The binder covers a largely helical surface of its target, a DUF6894 domain-containing protein from Alphaproteobacteria. This surface takes in a helix with several acidic side chains, a neighboring strand, and a short, proline-flanked stretch carrying a tryptophan near the C-terminus. The binder is a 123-residue nanobody, with three variable loops (CDR1, CDR2 and CDR3) on a supporting framework. All structures and binding outcomes here come from computation, not measurement.

Target sequence: MPYYSFDLVVGEEFKNQGGIILEDIEVASDRADQLACELSQVKPELQQRGCAVRVTDRDQNEVYRTPLDPVPAWQR

Starting nanobody: QVQLQESGGGLVQAGGSLRLSCAASERSSSVRKVGWFRQAPGREREFLAQILLRSGFAYYAESVKDRTTISRDNAKNTVYLEMNNLNADDTGIYFCAAEELLLYGPGEKRDYWGQGTQVTVSS

Structure prediction before any mutation:
């Protein structure tokens, strides 16, 4: 089963949030969206700084990214 | 491929409720989340809510969180938005959108938007 790691992206920095074995990238992307939502509620100042949650695989490839403010991610 | 159709709009009395539907044209195995938005005349498009189709996890904009519910019925390929206690500021065009993940690339995604449905709140 694939391993995924989650980082909080703050400007040019990556702050590791931990990693876990998950079924597939869809599950990892869902987890990232949930984490972004939780962080935006607990630390609202991060929304204004353009912060995001990124997901990397075991080879350090970024496979998904979602901002803490979901509105920009849905923009046309 | 996936086409979205909003329905359930129209004229609503202030204090009333709306229930909108967002129906997908076919099964959406590559679509992982659906969002609802609205746009009032002269204003920018406003996020209202989103739902993860696999888990049912919902997220709401703070401004409407206390009176809004998003839900899904995967058997009908349909997502619903319910909003209560409407007022004139809720008048606008309501859109649904779906996010599709492109599984063979790193984090690639595509957004699809419906045509929108008009909601008008009379006082």
């Amino acid at each position: 089963m694939p391993y995924y790691s989650f980082d909080l992206v703050v400007g040019e920095e990556f702050k590791n949030q931990g990693g876990i074995i998950l079924e597939d990238i869809e599950v990892a992307s869902d987890r990232a969206d949930q984490l972004a939502c939780e962080l935006s509620q607990v630390k609202p100042e991060l929304q204004q700084r353009g912060c995001a949650v990124r997901v990397t695989d075991r080879d350090q490839n970024e496979v998904y990214r979602t901002p803490l403010d979901p509105v920009p991610a849905w923009q046309r | 491929q996936v086409q979205l159709q909003e329905s359930g709009g129209g004229l609503v009395q202030a204090g009333g409720s709306l229930r909108l539907s967002c129906a997908a044209s076919e099964r959406s195995s590559s679509v992982r989340k659906v969002g609802w938005f609205r746009q009032a005349p002269g204003r920018e498009r406003e996020f209202l809510a989103q739902i993860l189709l696999r888990s049912g996890f919902a997220y709401y904009a703070e401004s409407v969180k206390d009176r809004t519910t998003i839900s899904r019925d995967n058997a009908k390929n349909t997502v619903y938005l319910e909003m209560n206690n409407l007022n004139a500021d809720d008048t606008g065009i309501y859109f649904c959108a779906a996010e599709e993940l492109l599984l063979y690339g790193p984090g690639e995604k595509r957004d699809y938007w419906g045509q929108g449905t008009q909601v008008t709140v009379s006082s």

Residues are numbered sequentially along each chain, not by an antibody scheme. Every mutation is in the binder, and each trial builds on, and is compared with, the best design so far.

Trial 1 is p.Lys33Arg/p.Leu52Asn. Lys33 in CDR1 forms a salt bridge with target Asp33 and rests on target Trp74, while Leu52 in CDR2 lies against target Asp30 and Gln34. The predicted verdict on binding is unfavorable, and the pair is dropped. The variant has no reliable bound position, so its contacts cannot be read. Arginine's broader tip may fit poorly, or polar asparagine may lose leucine's packing.

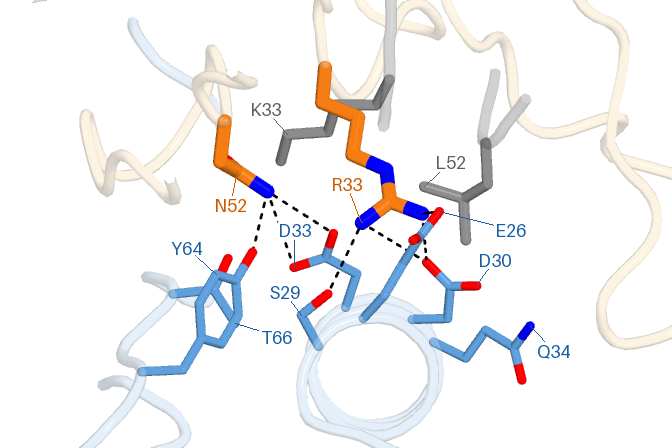
Close-up of p.Lys33Arg/p.Leu52Asn with target Asp30, Asp33 and Gln34, showing old side chains in gray, new ones in orange and target residues in blue. Dashes in these pictures mark polar contacts in a single prediction; the description keeps to bonds found in a majority of the models.

Trial 2, p.Gly35Asn/p.Ser55Tyr, changes a CDR1 glycine that grazes target Trp74 and a CDR2 serine that grazes target Gln34. These mutations weaken predicted binding and are set aside. No convincing complex emerges. Both enlarge a small residue near the target, so crowding is a plausible cause.

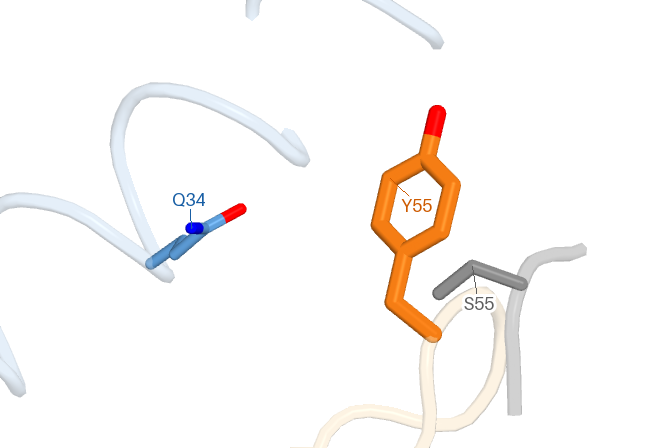
Close-up of p.Ser55Tyr with target Gln34.

Trial 3 is p.Arg54His/p.Pro106Val. Arg54 in CDR2 forms salt bridges with target Asp24 and Glu26, and Pro106 in CDR3 brushes target Glu62 and Val63. The computed effect is unfavorable for binding, so neither stays. The binder's placement is uncertain. Histidine is shorter than arginine and mostly uncharged, which may cost the salt bridges, while losing proline may loosen the loop.

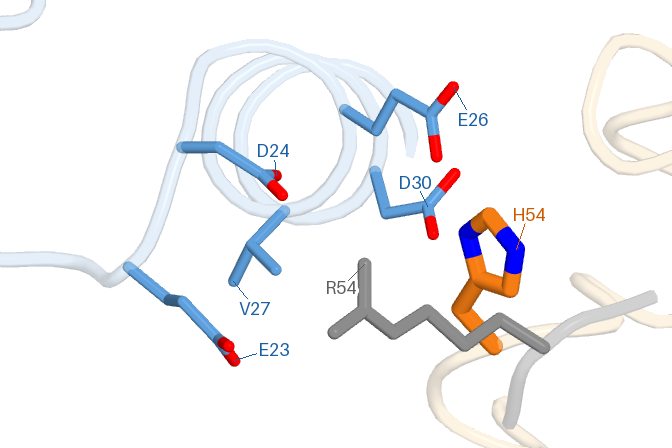
Close-up of p.Arg54His with target Asp24, Glu26 and Asp30.

Trial 4 is p.Gln50Pro/p.Asp111Glu. Gln50 in CDR2 hydrogen-bonds to target Trp74, and Asp111 in CDR3 only skims target Ala73, Trp74 and Gln75. Afterward, the binder is predicted to bind about as before, and the starting design stays. Pro50 makes no lasting contact, but the longer Glu111 lies against Trp74 and hydrogen-bonds to it. The gain may offset the loss.

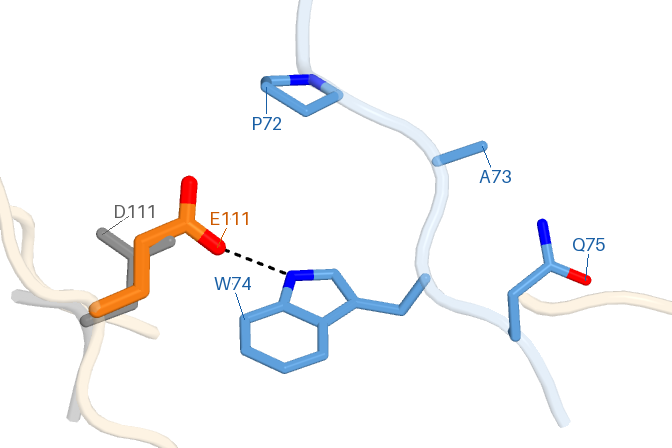
Close-up of p.Asp111Glu with target Ala73, Trp74 and Gln75.

Trial 5, p.Leu101Ser/p.Asp111Tyr, replaces a CDR3 leucine resting on target Tyr64, along with the same lightly engaged aspartate. Put simply, the modelled binder sticks about as tightly as before, and the pair is not kept. Tyr111 settles against target Ala73 and Trp74, but Ser101 loses touch, and binder Gly107 gives up its backbone hydrogen bond to target Val63. Packing gained around the tryptophan may balance what is lost along the strand.

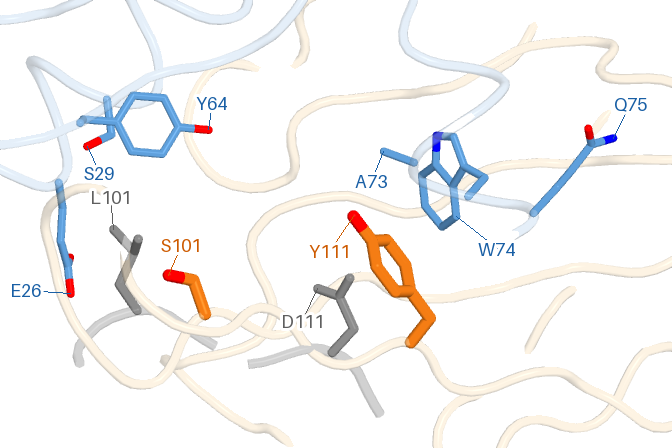
Close-up of p.Leu101Ser/p.Asp111Tyr with target Tyr64, Ala73 and Trp74.

Trial 6 is p.Gln50Arg/p.Lys109Leu. Gln50 hydrogen-bonds to target Trp74, and Lys109 in CDR3 to the backbone of target Ala73. Against the best design so far, the pair lowers predicted affinity and is discarded. No dependable binding arrangement appears. Arginine may crowd the tryptophan, and leucine's side chain cannot donate lysine's hydrogen bond.

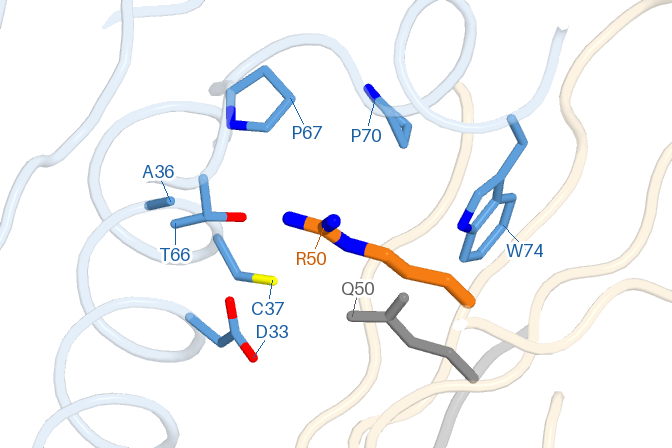
Close-up of p.Gln50Arg with target Asp33, Cys37, Pro70 and Trp74.

Trial 7, p.Arg54Lys/p.Leu101Tyr, changes the arginine paired with target Asp24 and Glu26 and the leucine on target Tyr64. The computed verdict is unfavorable, leaving the starting design in place. The bound position is again unresolved. Lysine keeps the charge, so arginine's reach and forked tip may matter, or tyrosine may be too bulky at position 101.

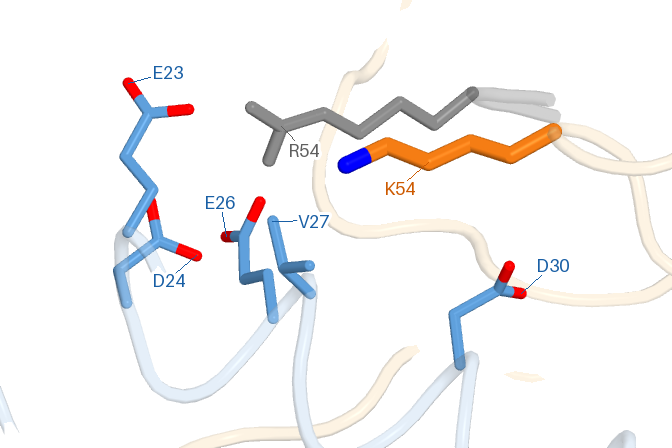
Close-up of p.Arg54Lys with target Asp24, Glu26 and Asp30.

Trial 8 is p.Leu103Gly/p.Asp111His, both in CDR3. Leu103 grazes target Ile25, and Asp111 skims target Ala73, Trp74 and Gln75. Together the mutations strengthen predicted binding, and this becomes the best design so far. His111 lies against Trp74 and hydrogen-bonds to the Ala73 backbone, while Gly103 has no lasting contact. Elsewhere, binder Leu52 gains packing on target Asp33 as binder Lys33 loses its salt bridge to that residue. A ring probably suits the tryptophan better than a short carboxylate, but glycine may also let the loop settle, and the two effects cannot be separated.

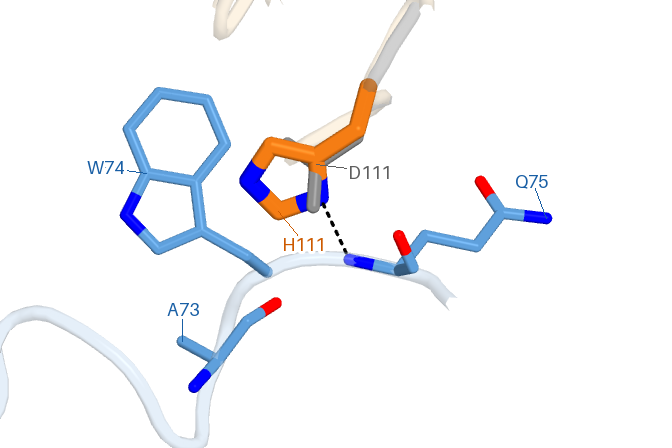
Close-up of p.Asp111His with target Ala73, Trp74 and Gln75, the old binder laid onto the new pose.

Trial 9 is p.Arg32Tyr/p.Tyr104Leu. Arg32 in CDR1 hydrogen-bonds to target Ser29 and forms a salt bridge with target Asp30. Tyr104 in CDR3 now nestles against target Ile25, Glu26, Ser29 and Tyr64. The predicted effect is strongly unfavorable, and both mutations are dropped. No trustworthy complex forms. A rigid ring may fit poorly at position 32, and leucine may be unable to cover tyrosine's broad footprint at 104.

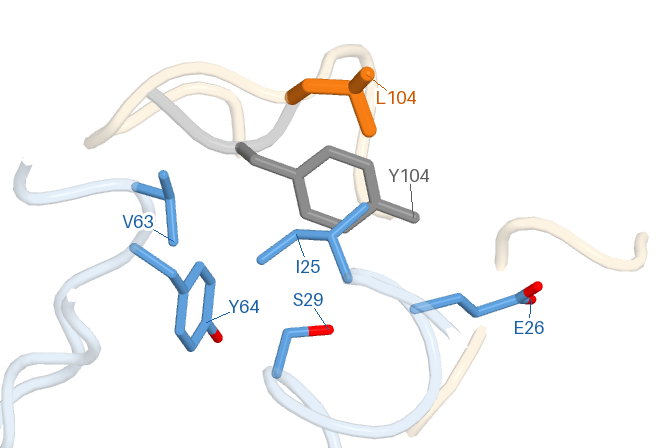
Close-up of p.Tyr104Leu with target Ile25, Glu26, Ser29 and Tyr64, the variant laid onto the earlier design's pose.

Trial 10, p.Leu52Met/p.Tyr104Arg, replaces the leucine lying on target Asp33 and Gln34 and the tyrosine spanning target Ile25, Glu26, Ser29 and Tyr64. After these mutations, the binder is expected to bind far more loosely, so neither is kept. Met52 still packs, against target Asp30 and Asp33, but Arg104 merely brushes target Val63, Tyr64 and Arg65. Losing the ring between helix and strand is the likelier cause, though methionine may contribute.

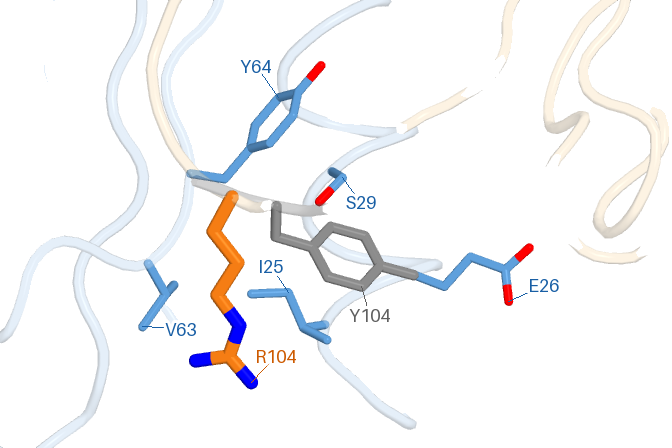
Close-up of p.Tyr104Arg with target Ile25, Glu26, Ser29 and Tyr64.

Trial 11 is p.Arg32Lys/p.Ala97Pro. Arg32 engages target Ser29 and Asp30, and Ala97, at the base of CDR3, touches target Trp74. In the model this binder holds on about as well as before, and the trial 8 design stays. Lys32 keeps the hydrogen bond and salt bridge, and Pro97 still meets Trp74. Each replacement seems to do much the same job as the original.

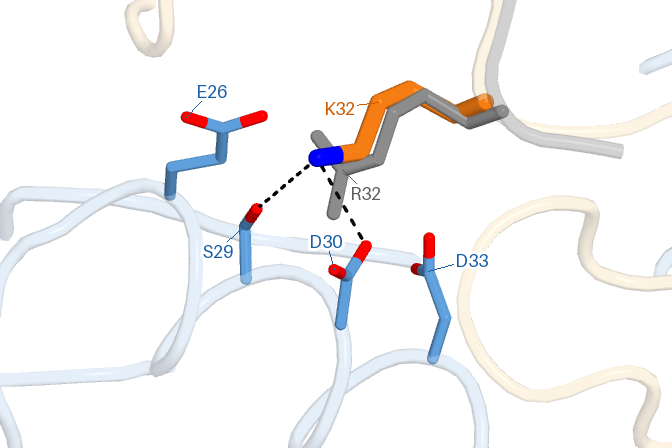
Close-up of p.Arg32Lys with target Ser29, Asp30 and Asp33.

Trial 12, p.Arg32Gln/p.Val34Tyr, changes the same arginine beside target Ser29 and Asp30, plus a CDR1 valine grazing target Trp74. The pair keeps predicted affinity near that of the best design so far and is not adopted. Gln32 has no salt bridge but hydrogen-bonds to target Ser29 and Tyr64, while Tyr34 remains marginal. A long polar side chain can apparently serve at position 32 without a charge, perhaps helped by binder Ser55's new backbone hydrogen bond to target Asp30.

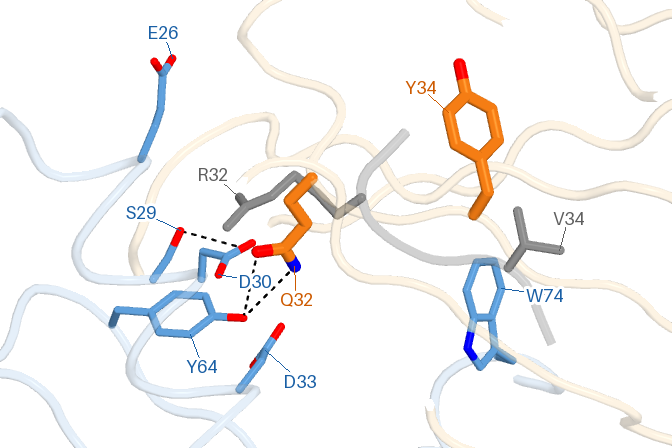
Close-up of p.Arg32Gln/p.Val34Tyr with target Ser29, Asp30, Tyr64 and Trp74.

Trial 13 is p.Tyr104Trp/p.His111Leu. Tyr104 covers target Ile25, Glu26, Ser29 and Tyr64, while His111 lies on target Trp74 and hydrogen-bonds to the target's Ala73 backbone. The modelled verdict on binding is unfavorable, and the pair is dropped. Trp104 packs only against Ile25, and Leu111 keeps Trp74 but loses the hydrogen bond. Aromatic character alone seems insufficient at position 104, although the loss at 111 could also account for the decline.

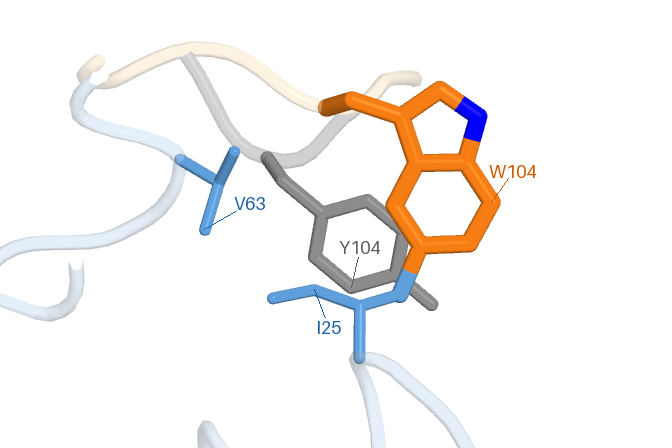
Close-up of p.Tyr104Trp with target Ile25 and Val63, the old binder laid onto the new pose.

Trial 14, p.Ser29Pro/p.Val34Ala, alters CDR1 residues in slight contact with target Glu26 and Trp74, respectively. These mutations leave predicted binding about as it is and are not carried forward. Pro29 has no persistent contact, and Ala34 still grazes Trp74. Both positions probably contribute little, consistent with the tolerance for tyrosine at 34.

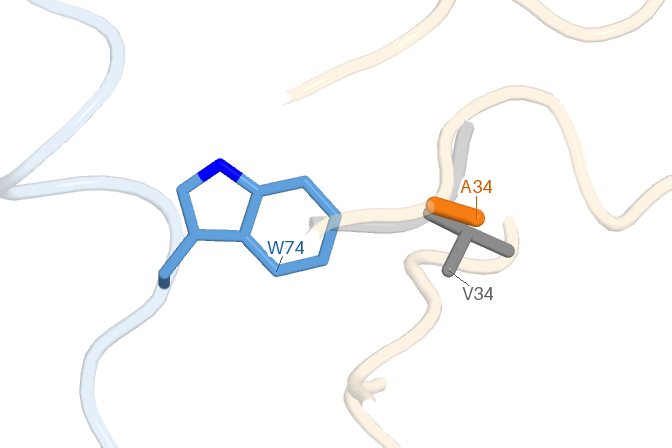
Close-up of p.Val34Ala with target Trp74.

Trial 15 is p.Ser55Thr/p.Arg110Phe. Ser55 skims target Asp30 and Gln34, and Arg110 in CDR3 has no lasting contact with the target. The computed effect is favorable for binding, making this the best design so far. Thr55 only brushes Asp30, and Phe110 only brushes target Pro70, so their own contacts do not explain the gain. The binder shifts, however, and its Arg32 regains hydrogen bonds to target Tyr64 and the target's Ser29 backbone. The benefit may come indirectly from this reseating.

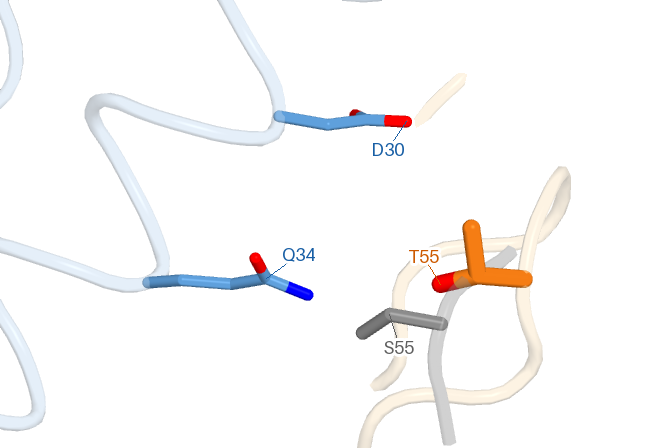
Close-up of p.Ser55Thr with target Asp30 and Gln34.

Trial 16 is p.Arg32Ser/p.Lys109Tyr. Besides those hydrogen bonds, Arg32 now forms salt bridges with target Asp30 and Asp33. Lys109 lies along target Pro67 and Pro70 and hydrogen-bonds to the Pro67 backbone. After these mutations, the binder is predicted to bind far more loosely, and the trial 15 design stays. No credible bound position is found. Serine is probably too short to reach arginine's partners, and tyrosine may not follow lysine's flexible path.

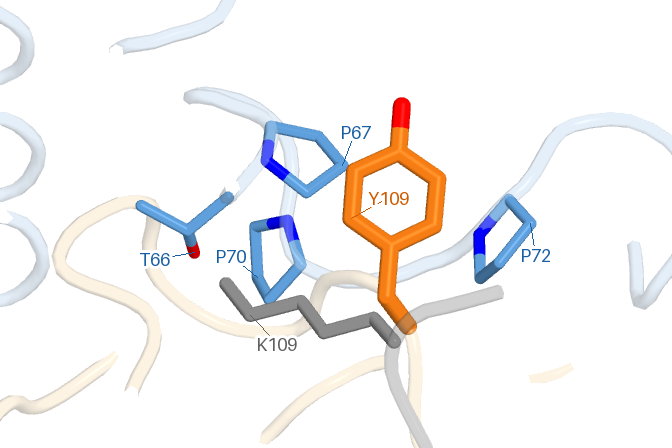
Close-up of p.Lys109Tyr with target Thr66, Pro67, Pro70 and Pro72, the variant laid onto the earlier design's pose.

Trial 17 is p.Arg32Lys/p.His111Tyr. Arg32 engages target Ser29, Asp30, Asp33 and Tyr64, whereas His111 has had no stable contact since the shift. Put simply, the modelled binder sticks more tightly, and both mutations are kept. The binder shifts again. Lys32 retains the salt bridges and hydrogen-bonds to Ser29, Tyr111 packs against target Ala73, Trp74 and Arg76, and binder Tyr104 regains target Ile25 and Glu26. The larger ring at 111 plausibly restores lost packing, but neither mutation is tested alone, and each residue appeared earlier in a neutral pair.

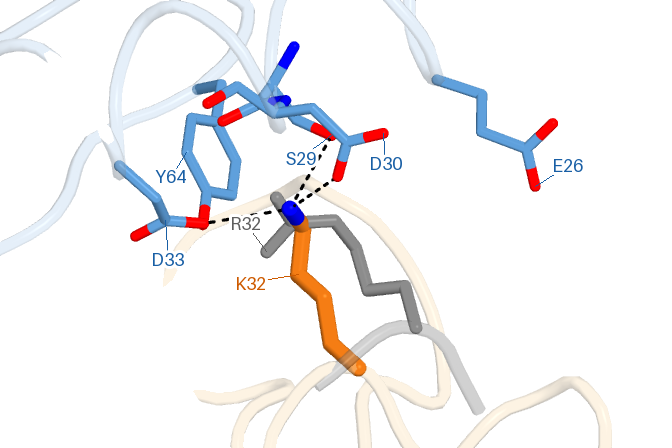
Close-up of p.Arg32Lys with target Ser29, Asp30, Asp33 and Tyr64.

The overall best is the trial 17 design, which differs from the start by p.Arg32Lys/p.Ser55Thr/p.Leu103Gly/p.Arg110Phe/p.Asp111Tyr. It is predicted to bind far better than the starting nanobody, with moderate confidence in its modelled interface.

Final nanobody: QVQLQESGGGLVQAGGSLRLSCAASERSSSVKKVGWFRQAPGREREFLAQILLRTGFAYYAESVKDRTTISRDNAKNTVYLEMNNLNADDTGIYFCAAEELLGYGPGEKFYYWGQGTQVTVSS

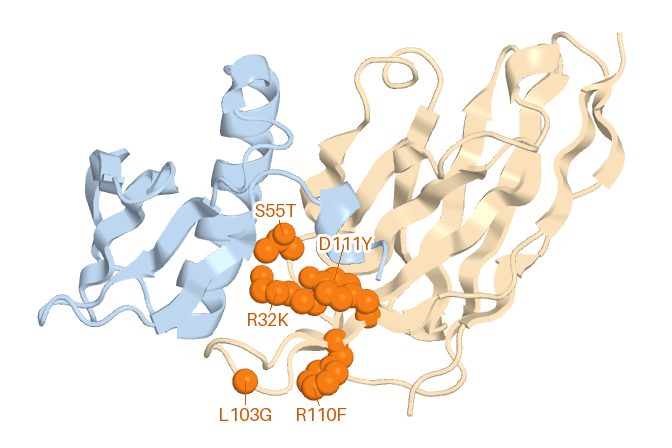
The whole final complex, with the target in pale blue, the binder in pale orange and side chains that differ from the start as orange spheres.

Along the target's acidic helix, the predictions favor long, positively charged side chains: lysine or arginine at binder position 32 for target Asp30 and Asp33, Lys33 for target Asp33, and Arg54 for target Glu26 and Asp30. Glutamine is tolerated at 32. Binder Leu52, Thr55, Phe57 and Tyr59 add packing along this helix. Between helix and strand, the predictions favor tyrosine at binder position 104, with flexible Lys109 reaching target Tyr64 and the target's Arg65 backbone.

Around target Trp74, they favor an enclosure formed by binder Lys33, Phe37, Ala97, Glu99 and Trp113, completed by a ring with a polar group at 111, tyrosine in the final design. Binder Glu99 also sits near the like charge of target Asp33, an untested possible liability. Binder Gly103 and Phe110 arrive with predicted gains but have little direct contact.

Since every mutation comes paired with another, the cautions are inferences. The predictions argue against replacing binder Tyr104, Arg54 or Lys109, against serine or tyrosine at 32, and against adding bulk at 35 and 55 together.